# A nanobody against a helical face of a putative phosphoglycerate mutase

How can a binder cover a surface that mixes hydrocarbon with charge? At this site on a putative phosphoglycerate mutase from Bacillales, leucines and a methionine lie among glutamates and arginines. Burying the nonpolar groups is favorable, but any charged group stripped of water needs a new partner.

Target sequence: MRIGLIRHGRTEWNALGKIQGQTDTPLNEEGVRQAHALANRLLAEGQQWDGVVSSDLMRASETARIIASTLGIPQLPSDARLRERYFGVIEGTTEAERLAKWGANWRSADCGQESDLELRTRALSFVEDAMERYPGQNLLAVTHGSLLAQLLKGLCEELEDKPIGNMAFSIFERDDNRWRPLLHNCTLHLDQIQAESSKL

Starting nanobody, numbered sequentially and not by an antibody scheme: QVQLVETGGGLVQPGGSLRLSCTASGFISRLRNITWYRQAPGKQRELVAVIFSLSGIINYTDSVRGRFTISRDNTKNMVYLQMNSLKPEDTAVYYCNVLGEDSWGQGTQVTVSS

Predicted complex (target, then binder):
């Protein structure tokens, strides 16, 4: 079994530096282009993917729809365990606003946000159920930055903890007793978009 | 429905150890992701540890990492929480459950006091 893990495409709140959490924001035009870039890469690489699952938040489900449509594979029912971290009262805020209200330690303030363990646990629960429900199948999963960072740690603690960009792509293969990374945090499909955009 | 029962709590000095046990009315091997939670007086119940049955992945809350060990023994029909280097802040009622279930047993009291 392989799981391909994808952070959704860019949104206006990404561009504005606003925390989104579980606030349901849509893809922007760049985000749509980014999703097509990965979908076209996947089509060209010719690996067999059996379906695409996503968070039920529209930025993830729309990214999954573009991929599924381009590959001609099923878009599976969304799964709320793939939602971004719930950030509580800081959702919709910029860093300047957070610094003004909670100071430099705003990440440690009690804002009602999910813990790392809560986030990692629900992400791993999704993978556990996918192993039972889709044995031997290759799945793509579209999710969010904070969830993906915790899921990567849960699957392979040895991986370098780098920032995860929009449309970053990772692949894990299930061996008998572990998840083996085949690809980590790859954005090569976005380089083609930037080269083409600079020529227009 | 499978019922889960917690045992092994008690009074212990700081730095001491306890082993909590979780037993099931049915086969624990048929249960998926087993958790330990704890609830201190006046606080919400918090996740302490989880063991995933298919992957074998184990997660802990940061405050217990390196001190607590969750394990599962399907042949004895048991899940354990080995608690070492206990601190006063570990004082709570401890519960085992299936991940995502909101039906709870009585739990087992752990008190860490000099």
């Amino acid at each position: 079994m392989r799981i391909g893990l994808i952070r959704h495409g860019r949104t206006e709140w990404n561009a504005l530096g606003k925390i989104q959490g579980q606030t349901d924001t849509p893809l922007n035009e760049e985000g749509v282009r980014q999703a097509h870039a990965l979908a076209n890469r996947l089509l060209a690489e010719g690996q067999q993917w059996d379906g695409v699952v996503s968070s039920d938040l529209m930025r993830a489900s729309e990214t999954a729809r573009i991929i599924a449509s381009t590959l001609g594979i099923p878009q599976l029912p969304s799964d709320a365990r793939l939602r971004e971290r719930y950030f509580g009262v800081i959702e919709g805020t910029t860093e300047a606003e957070r610094l003004a209200k909670w100071g430099a330690n705003w990440r440690s303030a009690d804002c009602g946000q999910e813990s790392d363990l809560e986030l990692r646990t629900r992400a791993l629960s999704f993978v556990e159920d996918a192993m039972e429900r889709y044995p031997g199948q290759n799945l793509l999963a579209v999710t969010h930055g904070s969830l993906l960072a915790q899921l990567l740690k849960g699957l392979c603690e040895e991986l370098e903890d780098k920032p995860i960009g929009n449309m970053a792509f990772s692949i894990f293969e299930r061996d008998d007793n572990r998840w083996r990374p085949l690809l980590h945090n790859c954005t090569l499909h976005l380089d083609q978009i930037q080269a083409e955009s600079s020529k227009l | 429905q499978v019922q889960l029962v917690e045992t092994g709590g008690g009074l212990v000095q700081p730095g001491g150890s306890l082993r909590l046990s979780c037993t099931a009315s049915g086969f624990i091997s048929r249960l998926r992701n087993i958790t330990w939670y704890r609830q201190a007086p006046g606080k919400q119940r918090e996740l302490v540890a989880v063991i995933f049955s298919l992957s074998g992945i184990i997660n802990y809350t940061d405050s217990v990492r390196g001190r607590f060990t969750i394990s599962r023994d399907n042949t004895k029909n048991m899940v354990y929480l080995q608690m070492n280097s206990l601190k006063p802040e570990d004082t709570a009622v401890y519960y085992c459950n299936v991940l995502g279930e909101d039906s709870w047993g009585q739990g087992t009291q752990v008190t860490v006091s000099s």

All structures and binding effects here are computed predictions, not measurements. Each variant is built on and compared with the working design, the best so far.

## CDR2 and the target helix

Within the binder, Ser55 to Pro greatly decreases predicted affinity. This CDR2 serine hydrogen-bonds to the target's Glu128 and makes backbone bonds with Glu128 and Arg174. The variant cannot be placed reliably on the target. Proline lacks both a hydroxyl and a backbone NH, which may be why.

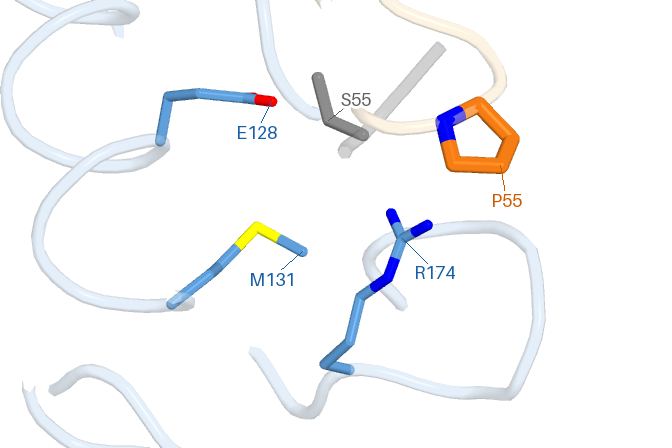
Ser55 to Pro, overlaid on the earlier pose near Glu128, Met131 and Arg174, with the old side chain gray, the new one orange and target residues blue. Each close-up shows one of several predicted models, with close polar atoms joined by dashes; the description keeps to bonds found in a majority of the models.

Here Asn59 to Gln, also in CDR2, raises predicted binding. Asparagine only grazes the target's Leu117, Arg120 and Leu124. Glutamine hydrogen-bonds to Arg120 and rests against both it and Leu124, so the extra methylene seems to supply the necessary reach. Gln59 enters the working design.

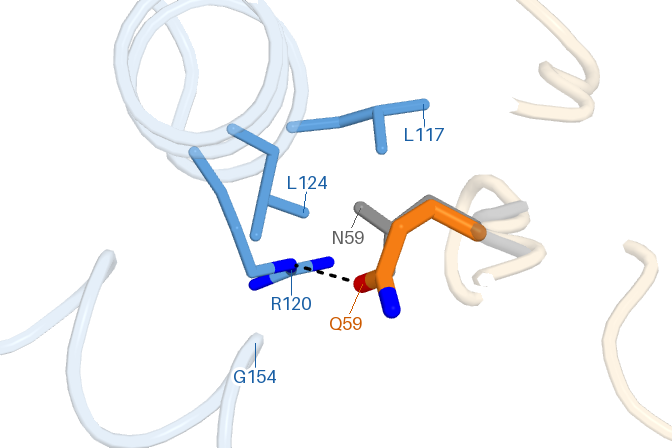
Asn59 to Gln beside target Leu117, Arg120 and Leu124.

Leu54 to Ser with Ser55 to Thr sends predicted binding far below the working design. Ser54 gains hydrogen bonds to the target's Glu128 and Glu132 but gives up leucine's packing against Met131 and Glu132. Thr55 keeps its bonds to Glu128 while losing Arg174 and Met131. New polar contacts apparently cannot repay these losses, though neither substitution can be blamed alone.

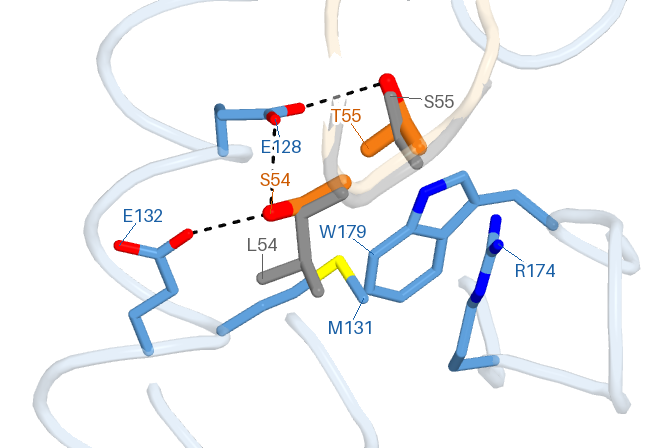
Leu54 to Ser and Ser55 to Thr near target Glu128, Met131, Glu132 and Arg174.

If Phe52 to Trp is applied in CDR2, binding is expected to go down. Both rings lie across the target's Thr121, Leu124, Ser125 and Glu128, but their neighbors rearrange. Some contacts appear, including binder Ile57 against target Leu155, while binder Gln59 loses its Arg120 hydrogen bond and binder Leu47 leaves Thr121. The larger ring may shift how the nanobody sits.

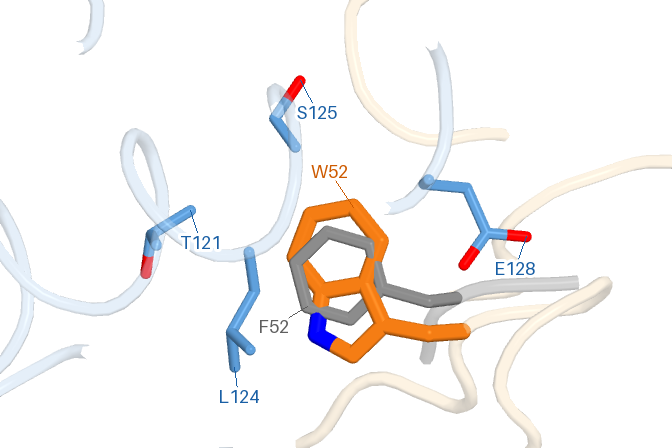
Phe52 to Trp against target Thr121, Leu124, Ser125 and Glu128.

## The flanking loops and the central patch

Predicted affinity goes up for the variant combining Asn33 to Asp in CDR1 with Leu99 to Ile in CDR3. Asp33 places a negative charge near the target's Glu128, and Ile99 only brushes Thr121, where leucine was packed. Binder Leu47, in the framework, gains contact with target Glu118. These contacts do not readily explain the gain, and neither substitution is tested alone. Both are carried forward.

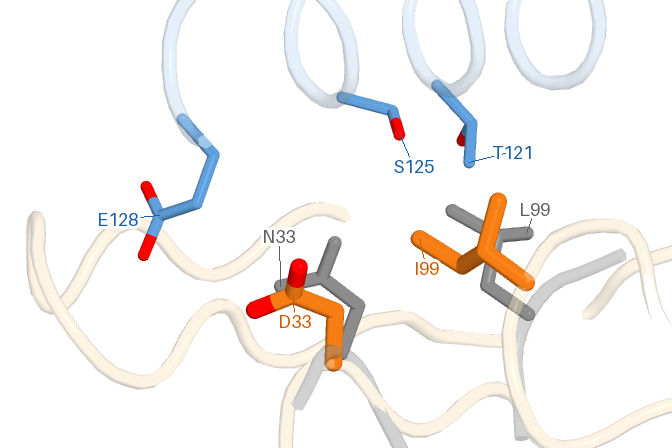
Asn33 to Asp and Leu99 to Ile near target Thr121, Ser125 and Glu128.

Within the binder, Phe52 to Tyr sharply decreases modelled affinity. The ring still covers the target's Leu124, Ser125 and Glu128, and its new hydroxyl bonds to the backbone of Thr121. However, binder Val50 loses contact with Thr121. Making room for the hydroxyl may cost more than the bond returns.

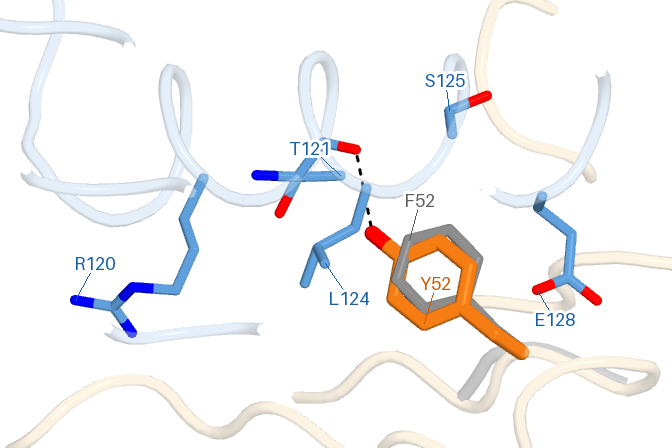
Phe52 to Tyr beside target Thr121, Leu124, Ser125 and Glu128.

Here Leu54 to Pro lowers predicted binding severely. Proline still touches the target's Glu132, but leucine's backbone bond to Glu128 and its packing against Glu128 and Met131 disappear. The adjacent binder Ser55 also lets go of Met131 and Arg174. Removing a backbone NH and a nonpolar side chain together probably unsettles this stretch of loop.

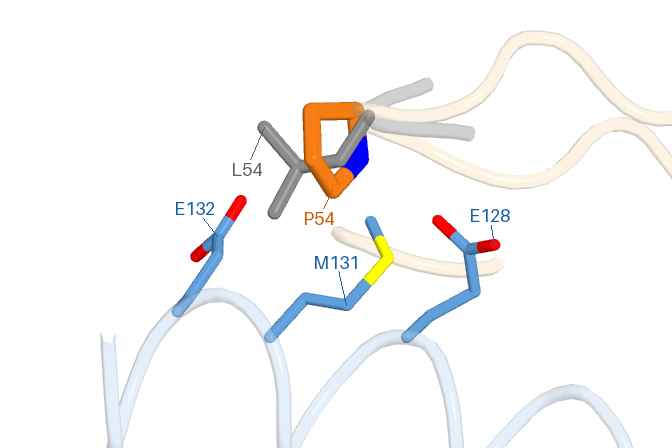
Leu54 to Pro near target Glu128, Met131 and Glu132.

Ile57 to Arg in CDR2, together with Ile99 to Asp, puts predicted binding far below the working design. Ile57 rests on the target's Leu124, and Ile99 lightly meets Thr121 and Ser125. The variant has no trustworthy bound structure. Charges may be poorly accommodated beside these uncharged residues, but the two effects cannot be separated.

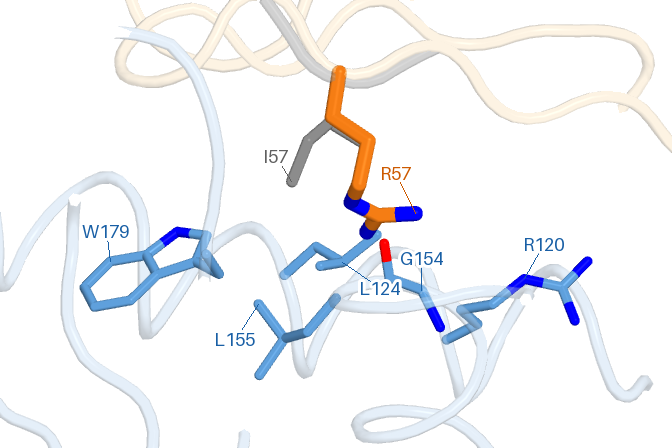
Ile57 to Arg, overlaid on the earlier pose near target Arg120, Leu124 and Leu155.

If Val50 to Phe and Ser53 to His are applied in CDR2, binding is expected to fall steeply. Phe50 extends valine's contact with the target's Thr121 to Leu117 and Leu124, while binder Leu47 loses Thr121. His53 retains the backbone bond to Glu128. Crowding is a plausible cause, although either larger side chain could contribute.

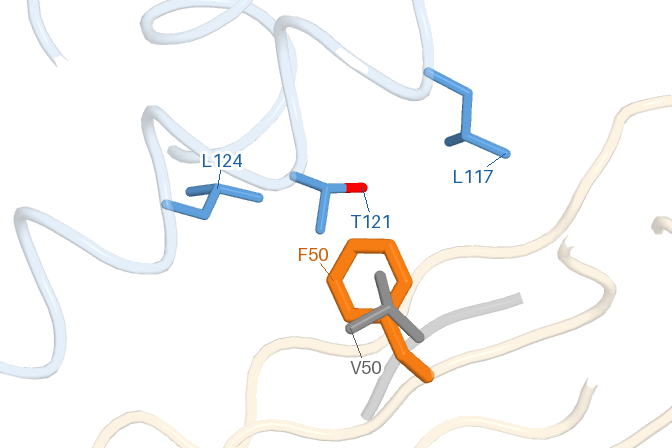
Val50 to Phe against target Leu117, Thr121 and Leu124.

Predicted affinity for Val50 to Tyr with Ile57 to Phe drops greatly. The original branched side chains sit against the target's Thr121 and Leu124, respectively. With both replaced by rings, no dependable binding arrangement emerges, perhaps because there is too little room.

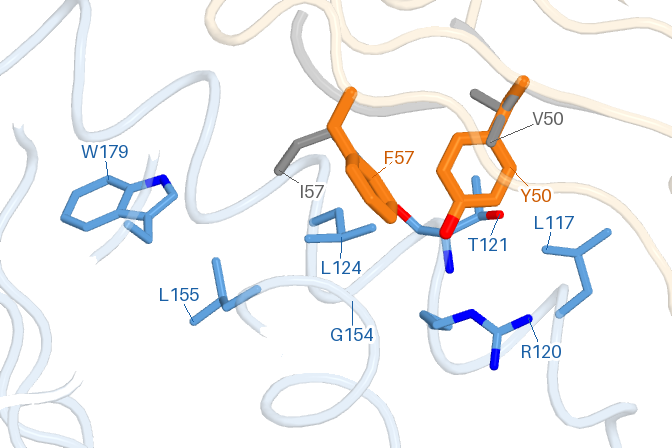
Val50 to Tyr and Ile57 to Phe, overlaid on the earlier pose near target Leu117, Thr121, Leu124 and Leu155.

## CDR1 and the start of CDR2

Within the binder, Ile34 to Val increases predicted affinity. Neither side chain at this CDR1 position makes lasting contact with the target, and the only change at the interface is a lost salt bridge between binder Arg65 and target Glu157. The contacts leave the gain unexplained, though an effect on the nanobody's internal packing is possible. Val34 joins the working design.

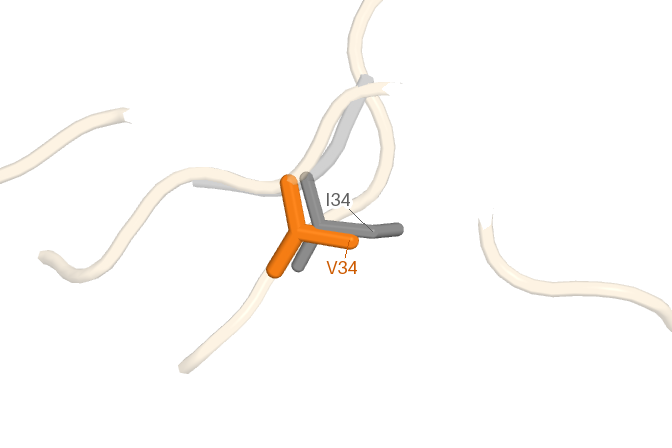
Ile34 to Val, with no target residue near enough to draw.

Here Phe52 to Tyr, now in the Val34 background, again lowers predicted binding greatly. The hydroxyl once more bonds to the backbone of target Thr121, but the ring's packing against that residue is lost, as is binder Leu47's contact with target Glu118. The repeat strengthens the inference that a hydroxyl fits poorly here.

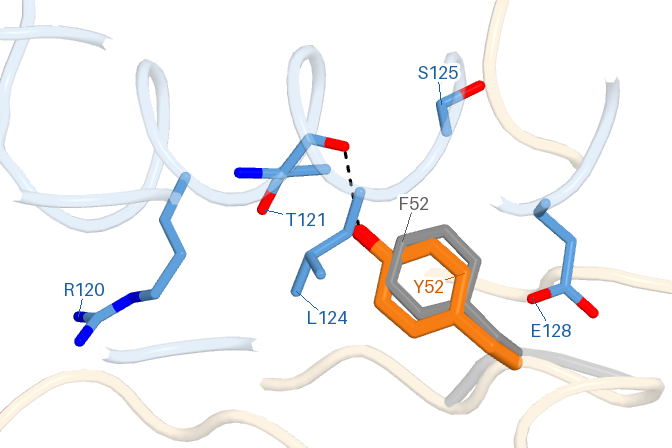
Phe52 to Tyr in the Val34 background, beside target Thr121, Leu124, Ser125 and Glu128.

Ser53 to Asn leaves predicted binding about level with the working design. Both residues make a backbone hydrogen bond with the target's Glu128, which probably explains why this modest side-chain change is tolerated. Ser53 stays.

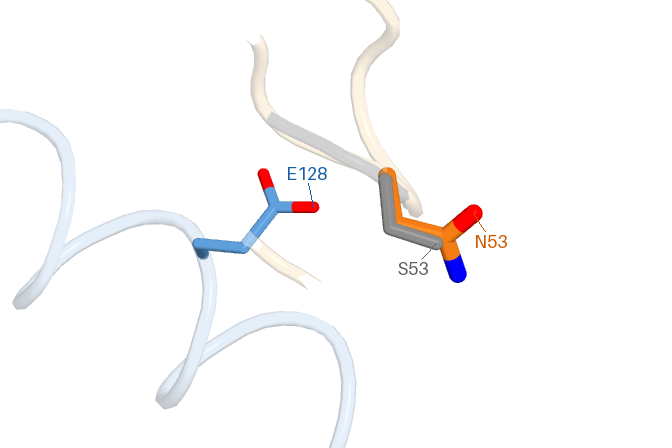
Ser53 to Asn next to target Glu128.

If Phe52 to Ile is applied, binding is expected to go far down. Isoleucine touches the same target residues as phenylalanine, yet binder positions 53 and 54 lose their backbone bonds to Glu128. New contacts, such as a hydrogen bond from binder Asp33 to target Ser125, do not compensate. The flat ring may help hold the loop in position.

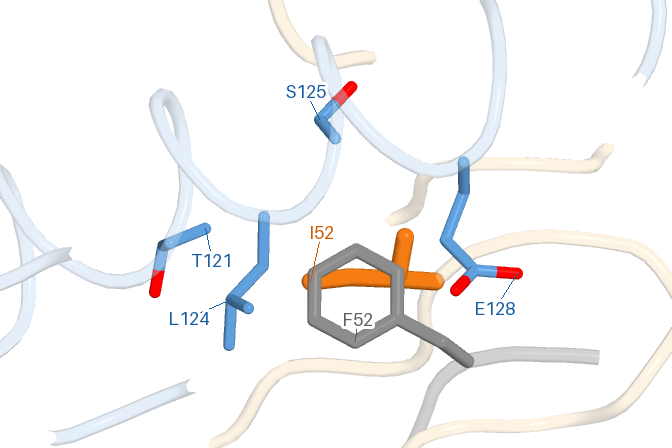
Phe52 to Ile against target Thr121, Leu124, Ser125 and Glu128.

Predicted affinity for the Val50 to Leu variant goes down. Leucine still meets the target's Thr121, but binder Phe52 loses that contact and binder Leu47 loses target Glu118. Even one extra carbon seems to displace the neighbors, consistent with the earlier variants carrying rings here.

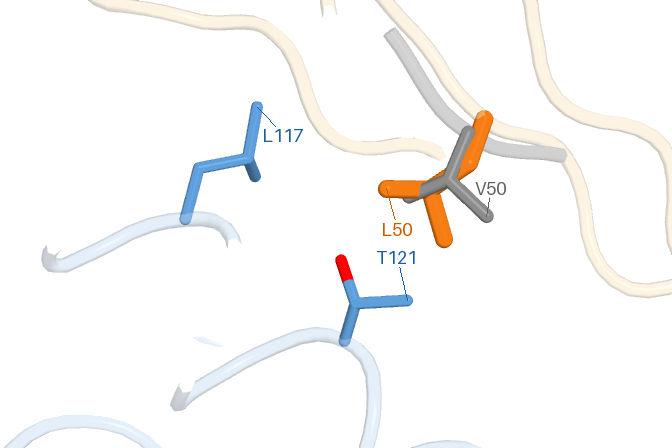
Val50 to Leu near target Leu117 and Thr121.

Within the binder, Phe52 to Pro with Ser55 to Asp greatly decreases predicted affinity. The pair removes the ring lying across the target helix and puts a carboxylate where serine bonds to target Glu128. No credible complex is predicted. Lost packing and charge repulsion are both plausible causes.

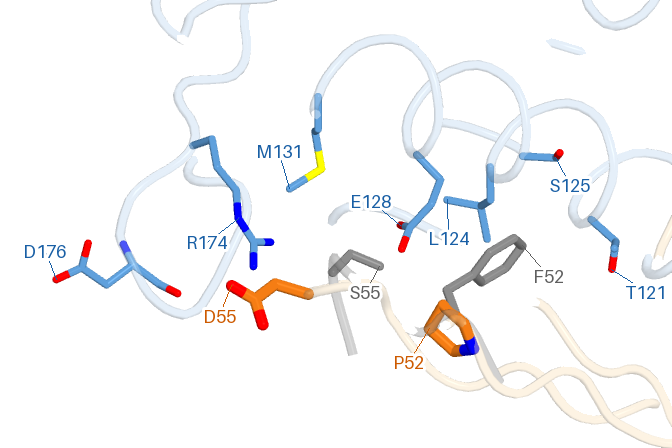
Phe52 to Pro and Ser55 to Asp, overlaid on the earlier pose near target Thr121, Leu124, Glu128 and Arg174.

## The whole interface

The best design carries Asn33 to Asp, Ile34 to Val, Asn59 to Gln and Leu99 to Ile. It is predicted to bind far better than the starting nanobody, with a confidently modelled interface.

Final sequence: QVQLVETGGGLVQPGGSLRLSCTASGFISRLRDVTWYRQAPGKQRELVAVIFSLSGIIQYTDSVRGRFTISRDNTKNMVYLQMNSLKPEDTAVYYCNVIGEDSWGQGTQVTVSS

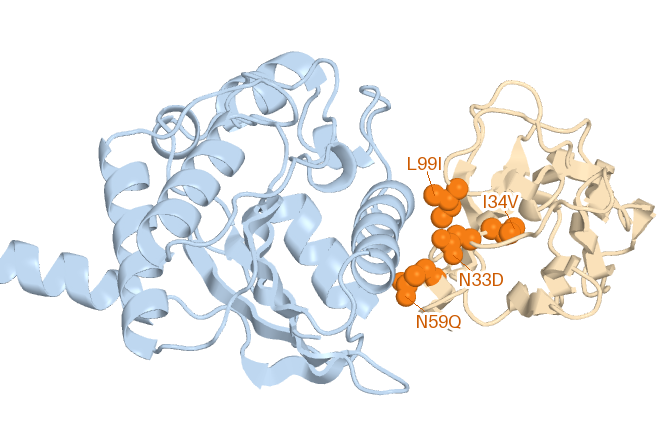
The final complex, with the target pale blue, the binder pale orange and side chains that differ from the start as orange spheres.

The predictions favor a closely fitted nonpolar patch over the target's Thr121 and Leu124. On the binder, this means phenylalanine at 52 and compact valine at 50, flanked by Leu47 and Ile57. Beside them, glutamine at 59 reaches target Arg120.

Further along the helix, the favored designs hold target Glu128 with the backbone of binder residues 53 to 55 and the hydroxyl of Ser55. Position 53 accepts serine or asparagine, Leu54 covers target Met131, and binder Arg32 pairs with target Glu132. Val34 and the Asp33 and Ile99 pair are also favored, for reasons the contacts do not reveal.

The predictions argue against proline at 54 or 55, extra bulk at 50, and every tested replacement of Phe52. Charge at 55 or 57, or a ring at 57, also looks risky, although each appears only in a paired substitution. At this site, an added hydrogen bond is favored only when the surrounding fit survives.